A nanobody against a DUF952 protein from Litorimonas

The target was a DUF952 domain-containing protein from Litorimonas, possibly one domain of a longer chain. Its binding site combined a glutamate-rich stretch of helices and loops with nearby loop and strand residues.

Target sequence: MSEIKIAYKILTQAEWGEFIQEMEFEGTELDFEDGFIHMSAEDQVQETLHTHFTGGGTLVIVKLSLERPELDIKWEESRNGEKFPHAYSKLTMDDVLSYRKLLPDRNGRYVFEVN

Starting nanobody (VHH) sequence: DVQLVESGGGLVQAGGSLRVSCAASGRFASRRDMGWFRQAPGKEREFVAAISSNGDEIYYADSVKGRFTISRDSAKNTVYLQMNSLKPEDTAVYYCAADGIRKYRPYGDESRYYYWGQGTQVTVSS

A model of the two together, with the target as the first chain:
């Protein structure tokens, strides 16, 4: 199987705004405390949204290339023994493939659809 | 936008003391591990001392142990290096450094530190 080279980061609009302004991203508050940037593979995004983001406002889903070796990506076990992509370096805007806003539905839930 | 500003460098007689300071500002400033490195003319930059963000972990290069003390004031986001019993060999530009997300590197490893100050000159005369 091909090595997974795509991951997603879920940000608040404020966090995304700061990323754009600085052209680089050292992580959210939680990421900085943990010492790596938490990300999700495509098939992990929906559960991450439901587990950690219910009841929030508009989010930004950032699609990222994991190809740059300086990212120092490690796939490590997290919830339910499943491996998640962790970046042990800051992200740059060159790592960003695309982004989109995601609004909650009337029940405060988010639906992520791969296009 | 992280900024590191050193101050307190100068000229001092051998055997004397000097205290240099580094004020940190910007994102995560109070939560960064910080260190001092120095570079003498014609030499590679070398590790001097480091202190964790909460102050619980402190490391020194062998050449300065017992003479230099690193400390920090969390309220001011400022790190200090008290240099006692100074020798001419301590003459160098002293650089303040702050880490980023890459916290698994050893404290003495330059690649741990994302941000660097402009440096402050310390000159120890005989």
């Amino acid at each position: 199987m091909s090595e997974i080279k795509i991951a997603y980061k879920i940000l608040t609009q404020a966090e995304w705004g700061e990323f754009i302004q600085e052209m680089e991203f050292e992580g959210t508050e939680l990421d900085f405390e943990d010492g790596f940037i938490h990300m999700s593979a495509e098939d992990q995004v929906q559960e991450t949204l439901h587990t950690h983001f219910t009841g929030g406002g508009t989010l930004v889903i950032v699609k990222l290339s994991l190809e740059r070796p300086e990212l120092d990506i490690k796939w490590e076990e997290s919830r339910n023994g499943e491996k998640f992509p962790h970046a042990y370096s800051k992200l740059t805007m060159d790592d960003v493939l695309s982004y989109r806003k995601l609004l909650p539905d009337r029940n405060g839930r988010y639906v992520f659809e791969v296009n | 936008d992280v900024q590191l500003v050193e101050s307190g460098g100068g000229l001092v007689q051998a055997g004397g003391s000097l205290r240099v300071s580094c004020a940190a500002s910007g994102r995560f400033a109070s939560r960064r591990d910080m260190g001092w490195f120095r570079q003498a003319p014609g030499k590679e930059r070398e590790f001097v001392a480091a202190i964790s963000s909460n102050g619980d972990e402190i490391y020194y290069a062998d050449s300065v142990k017992g003479r230099f003390t690193i400390s920090r004031d969390s309220a001011k986001n400022t790190v200090y290096l008290q240099m006692n019993s100074l020798k001419p060999e301590d003459t160098a530009v002293y650089y303040c450094a702050a880490d980023g997300i890459r916290k698994y590197r050893p404290y003495g490893d330059e690649s741990r530190y994302y941000y660097w100050g402009q440096g402050t000159q310390v000159t120890v005369s005989s």

Residues are numbered sequentially along each chain, without an antibody numbering scheme. All structures were computed, and every effect reported here rests on a predicted assessment of the interface rather than a measurement.

At the start, the binder's CDR1 loop formed salt bridges to the target's Glu18, Glu26, Glu29 and Glu33 and lay against target Phe32. Its CDR3 loop also reached Phe32, along with target residues including Gly35, Phe36, Asp72 and Tyr88. Each round edited the best design so far, called the parent sequence, and was judged against it.

The first round changed Arg27 to Ser in CDR1, which sharply lowered predicted affinity. Arg27 had rested against target Glu18, formed a salt bridge with it and hydrogen bonded to the backbone of target Gly27. The variant could not be placed reliably on the target. Serine is short and neutral, so it probably could replace neither the reach nor the charge.

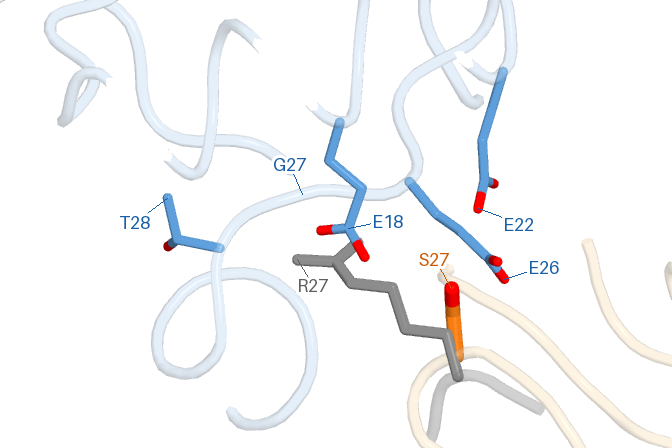
Arg27 to Ser near target Glu18, Glu26 and Gly27, with the old side chain in gray, the new one in orange and target residues in blue. In every panel, a dashed line is a polar contact in that particular model; some don't hold up in repeat predictions, and the text doesn't count them.

With Phe28 changed to Ile, also in CDR1, the parent sequence was predicted to remain much the better binder. The phenyl ring had lain against target Glu29 and Phe32, whereas the isoleucine variant had no dependable binding geometry. A shorter side chain that branches close to the backbone may have been unable to cover that surface.

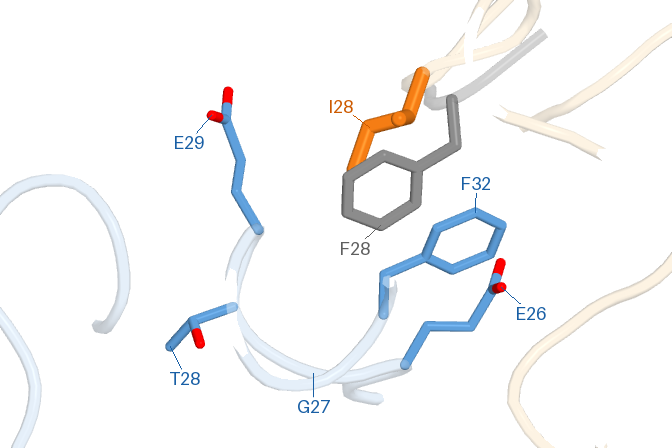
Phe28 to Ile beside target Glu29 and Phe32.

Modelling suggested that Phe28 to Leu hindered recognition of the target. Leucine kept the contacts with target Glu29 and Phe32, but the neighboring binder Arg27 lost its salt bridge to Glu18. The penalty was smaller than with isoleucine, perhaps because leucine branches farther out and better imitates phenylalanine.

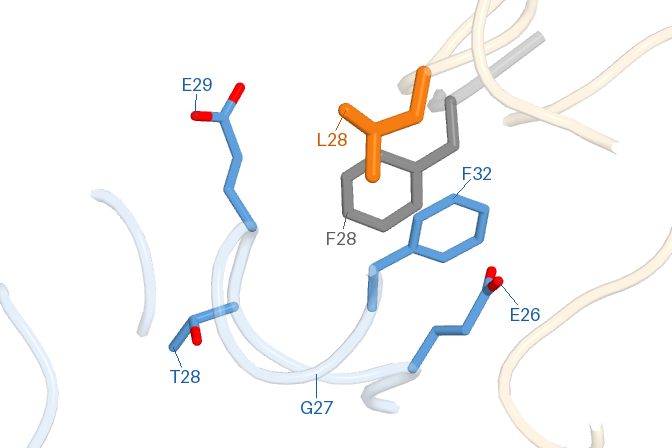
Phe28 to Leu beside target Glu29 and Phe32.

All told, the next variant, Lys103 to Asp in CDR3, was expected to bind far more weakly. The lysine had leaned on target Phe32, and with aspartate no trustworthy arrangement of the complex emerged. The edit removed a long aliphatic stem and brought negative charge toward an acidic surface, either of which could have been costly.

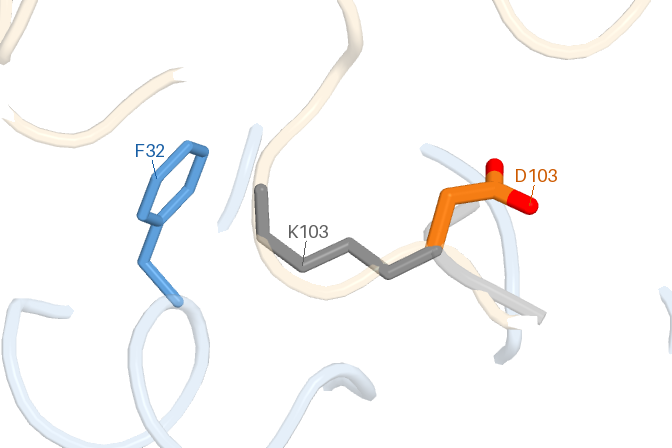
Lys103 to Asp near target Phe32, with the variant laid onto the earlier design's pose.

Introducing Tyr115 to Arg in CDR3 left predicted affinity about the same. The tyrosine had touched and hydrogen bonded to target Glu26, while the arginine found no lasting partner. Elsewhere in the binder, Arg31 settled against target Glu29 and Ile101 lost contact with target Phe32. The tyrosine's bond appeared dispensable, but with no gain the edit was not kept.

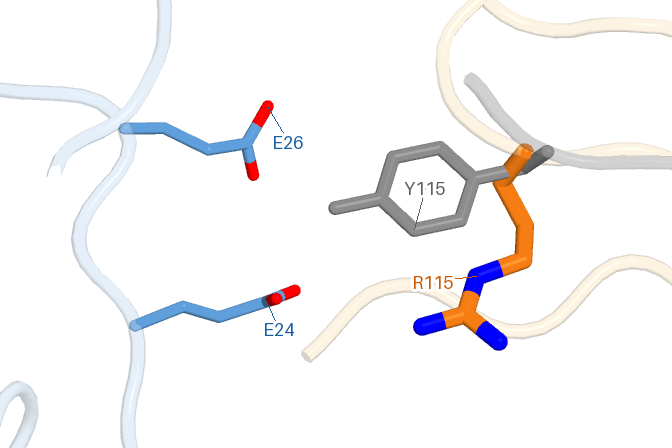
Tyr115 to Arg near target Glu24 and Glu26.

The binder bearing both Arg31 to Ser in CDR1 and Tyr104 to Asp in CDR3 was predicted to hold the target better than the parent sequence. Position 31 gave up salt bridges to target Glu29 and Glu33 but still met Phe32. Position 104 exchanged a hydrogen bond to target Asp72 and contact with Tyr88 for a glancing approach to Lys74.

The binder's Phe28 and Ile101 gained contact with target Glu26, the latter also through a backbone hydrogen bond, while Arg102 lost its bond to target Ser89 and Tyr114 left Glu26. The loops may have settled into a better fit, although neither edit could be credited alone. Both were carried forward.

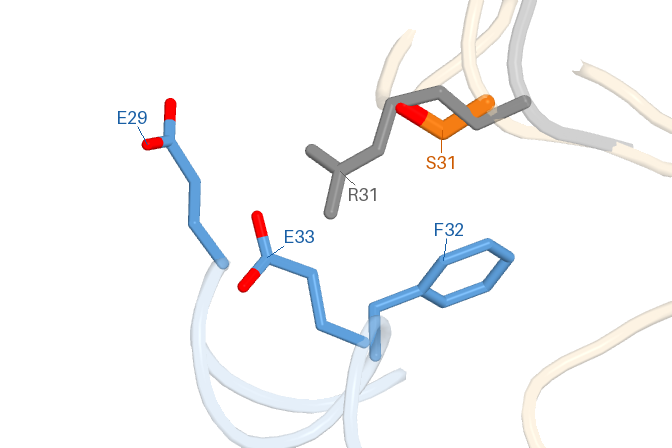
Arg31 to Ser, one of the paired edits, beside target Glu29, Phe32 and Glu33.

Changing Phe28 to Arg raised predicted affinity. The ring had by now spread along target residues Glu26 to Glu29 as well as Phe32. Arginine preserved the Phe32 contact, hydrogen bonded to the backbone of Glu26, Gly27 and Thr28, and formed a salt bridge with Glu29. Its guanidinium group seemed well suited to a loop offering backbone oxygens amid acidic side chains.

In CDR3, Lys103 gained a backbone-to-backbone hydrogen bond with target Gly35, and Asp104 formed a salt bridge with target Lys74. The binder lost hydrogen bonds from Arg27 to Gly27 and from Ile101 to Glu26, and the contact of Ser31 with Phe32. This variant became the parent sequence.

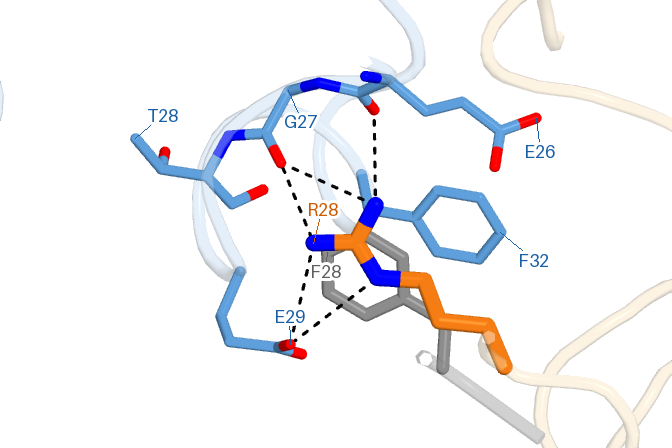
Phe28 to Arg beside target Glu26, Gly27, Thr28, Glu29 and Phe32.

With Tyr114 changed to Pro in CDR3, the parent sequence was roughly matched in predicted binding. The tyrosine had only grazed target Ser89 and Lys90, and proline made no persistent contact, so little was apparently at stake. Binder Tyr115 moved against target Glu26, while Arg32 lost its contact with Phe32 and Lys103 its bond to Gly35. The edit was set aside.

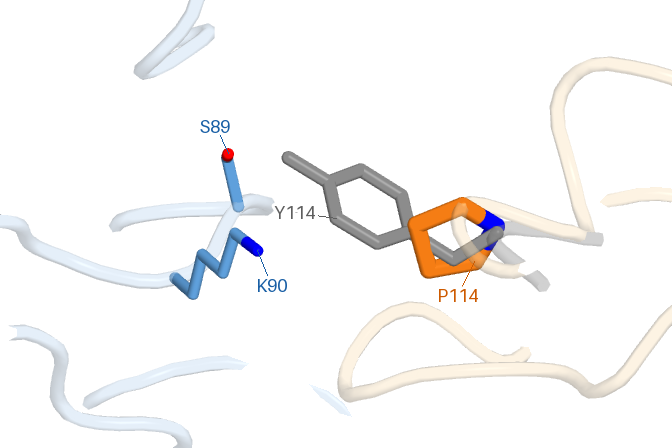
Tyr114 to Pro near target Ser89 and Lys90.

The model indicated that Ile101 to Pro, in CDR3, severely hindered recognition. Isoleucine had nestled among target Glu26, Asp31, Phe32, Gly35, Phe36, Ile37 and Ser89. Proline retained side-chain contact only with Glu26 and Ser89, and binder Arg28 lost its bond to the Glu26 backbone. New hydrogen bonds from Pro101 to the Phe36 backbone and from Tyr114 to the Lys90 backbone apparently could not make up for the lost hydrophobic filling.

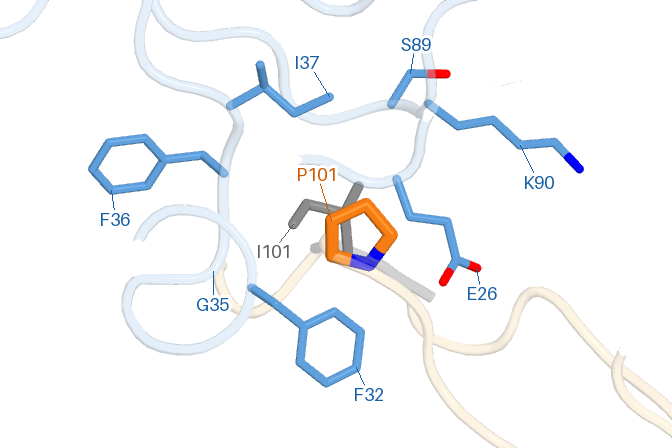
Ile101 to Pro among target Glu26, Phe32, Gly35, Phe36, Ile37 and Ser89.

Overall, the Arg102 to Lys variant was computed to bind much more weakly. This CDR3 arginine had formed a salt bridge with target Asp72 and rested on Tyr88, despite the like charge of Lys74 nearby. Lysine merely brushed Asp72 and Tyr88. Binder Asp104 came close to the similarly charged Asp72, and the bonds from Arg28 and Lys103 to the backbone of Glu26 and Gly35 disappeared. Positive charge alone seemed insufficient without arginine's longer reach and flat end.

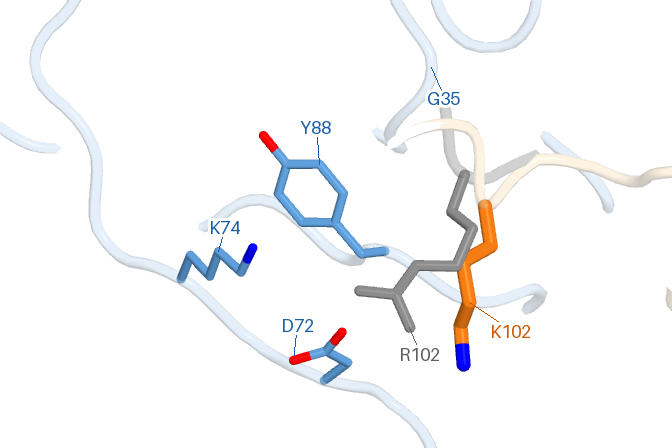
Arg102 to Lys near target Asp72, Lys74 and Tyr88.

Introducing Asp99 to Arg in CDR3 greatly raised predicted affinity. The aspartate had had no stable contact with the target. Arginine lay against target Phe32 and hydrogen bonded to its backbone, and binder Lys103 gained a bond to the backbone of target Glu33. The edit put an idle position to work, and reversing its charge probably also suited the acidic surroundings. It joined the parent sequence.

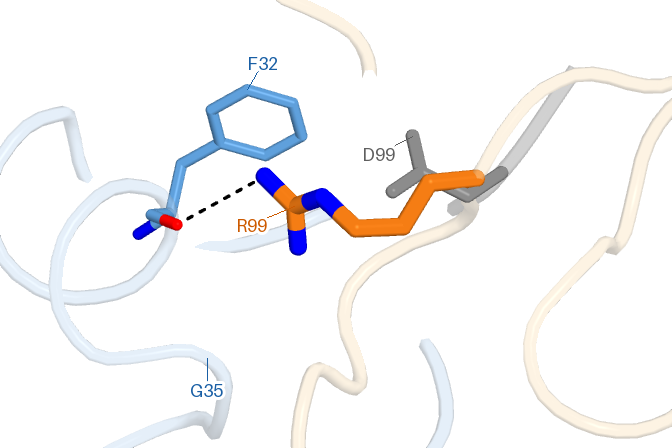
Asp99 to Arg near target Phe32 and Gly35.

The binder bearing Arg28 to Thr was expected to adhere far worse than the parent sequence. Arginine had been bridging to target Glu26 and Glu29, bonding to the loop backbone and touching Phe32, and threonine sustained none of this. Binder Lys103 also lost its bond to target Gly35, although Tyr115 gained contact with Glu26. Like isoleucine, threonine was probably too short for the position.

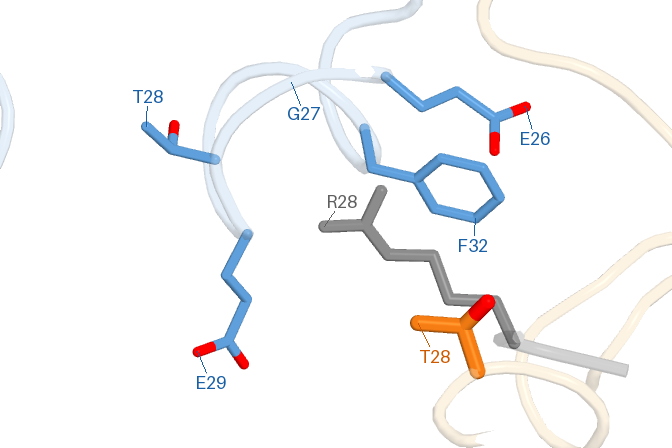
Arg28 to Thr beside target Glu26, Gly27, Thr28, Glu29 and Phe32.

Changing Ser31 to Asp made no appreciable difference to predicted affinity. Both side chains only skimmed target Phe32. Binder Lys103 lost its bond to target Gly35, and binder Asp1 came near target Glu24, a like charge. Position 31 appeared peripheral enough to tolerate an acid, and the parent sequence kept its serine.

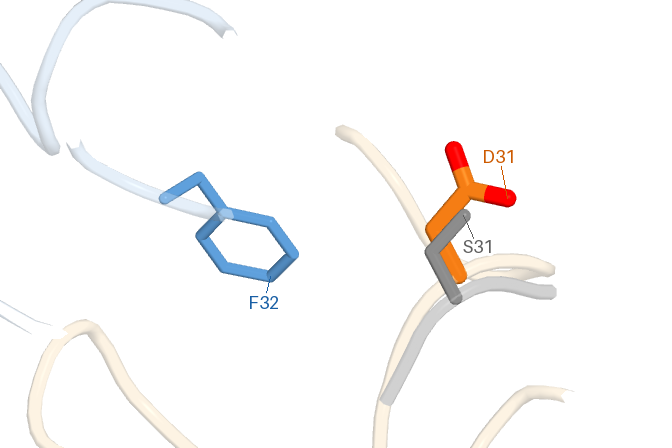
Ser31 to Asp near target Phe32.

With Arg28 changed to Gln and Arg99 to Tyr together, the parent sequence remained by far the stronger predicted binder. Glutamine lost the salt bridges and backbone bonds, making only faint contact with target Glu29 and Phe32. Tyrosine still lay against Phe32 but did not bond to its backbone. Binder Arg102 gained a bond to the Tyr88 backbone and Tyr115 a contact with Glu26, while Asp104 approached target Asp72. Both edits removed positive charge and hydrogen bonds, and their shares of the loss could not be separated.

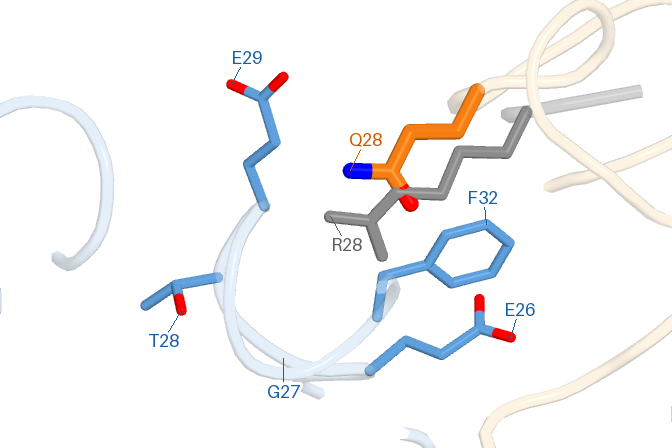
Arg28 to Gln, one of the paired edits, beside target Glu26, Glu29 and Phe32.

Modelling suggested that Asp104 to Tyr, which restored the starting residue, strongly hindered recognition. Aspartate had paired with target Lys74 and touched Tyr88, and without it the binder's placement became uncertain. This supported a role for the salt bridge in the remodelled interface, though it did not show which of the earlier paired edits had brought that round's gain.

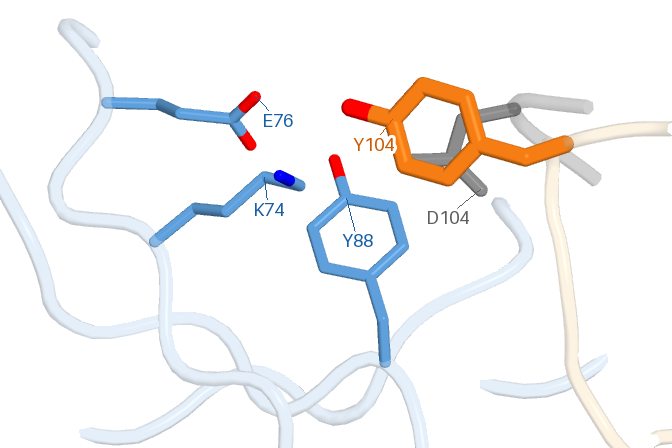
Asp104 to Tyr near target Lys74, Glu76 and Tyr88.

On balance, the Arg28 to Tyr variant was predicted to bind more weakly. Tyrosine hydrogen bonded to the backbone of target Gly27, Thr28 and Glu29 and lay against Glu29 and Phe32, but could not replace the salt bridges to Glu26 and Glu29. Binder Lys103 lost its bond to Gly35, while Tyr115 gained contact with Glu26. Size and hydrogen bonding plausibly explained why it fared better than threonine, and the missing charge why it trailed arginine.

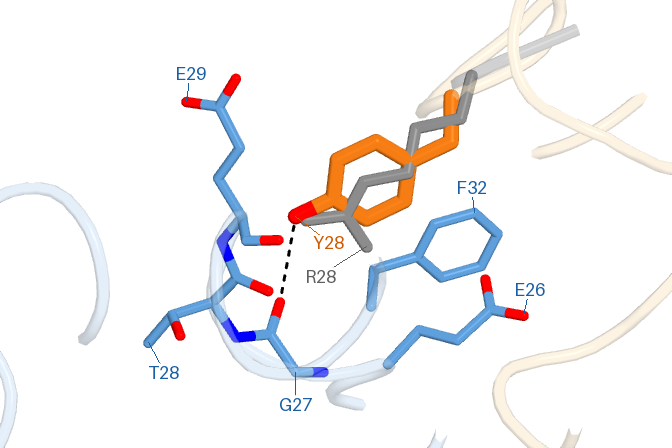
Arg28 to Tyr beside target Glu26, Gly27, Thr28, Glu29 and Phe32.

The best design carried Phe28 to Arg, Arg31 to Ser, Asp99 to Arg and Tyr104 to Asp. It was predicted to bind far better than the starting nanobody, with a confidently modelled interface.

Final sequence: DVQLVESGGGLVQAGGSLRVSCAASGRRASSRDMGWFRQAPGKEREFVAAISSNGDEIYYADSVKGRFTISRDSAKNTVYLQMNSLKPEDTAVYYCAARGIRKDRPYGDESRYYYWGQGTQVTVSS

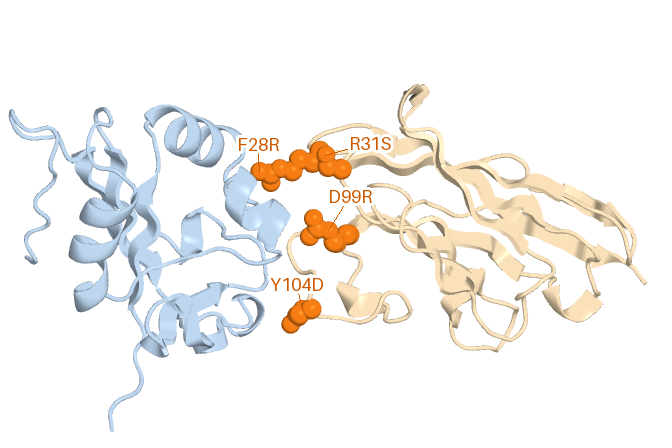
The whole final complex, with the target in pale blue, the binder in pale orange and side chains that differ from the start as orange spheres.

The predictions favored long, positively charged binder side chains facing the acidic part of this target. Arg27 paired with target Glu18, Arg28 engaged Glu26, Glu29 and the backbone between them, and Arg99 combined contact and hydrogen bonding at Phe32. Hydrophobic Ile101 filled the space by target Phe32, Phe36 and Ile37, with Lys103 alongside. Near target Tyr88, the preference was for complementary charges, with Arg102 facing Asp72 and Asp104 facing Lys74. Binder Arg32 and Arg105 also formed salt bridges, to Glu26 and Asp72 respectively, but were never varied.

Positions 31, 114 and 115 tolerated the substitutions tried. The changes to avoid, according to the predictions, were serine at 27, short or uncharged side chains at 28, acids at 99 or 103, proline at 101, lysine at 102 and a return to tyrosine at 104.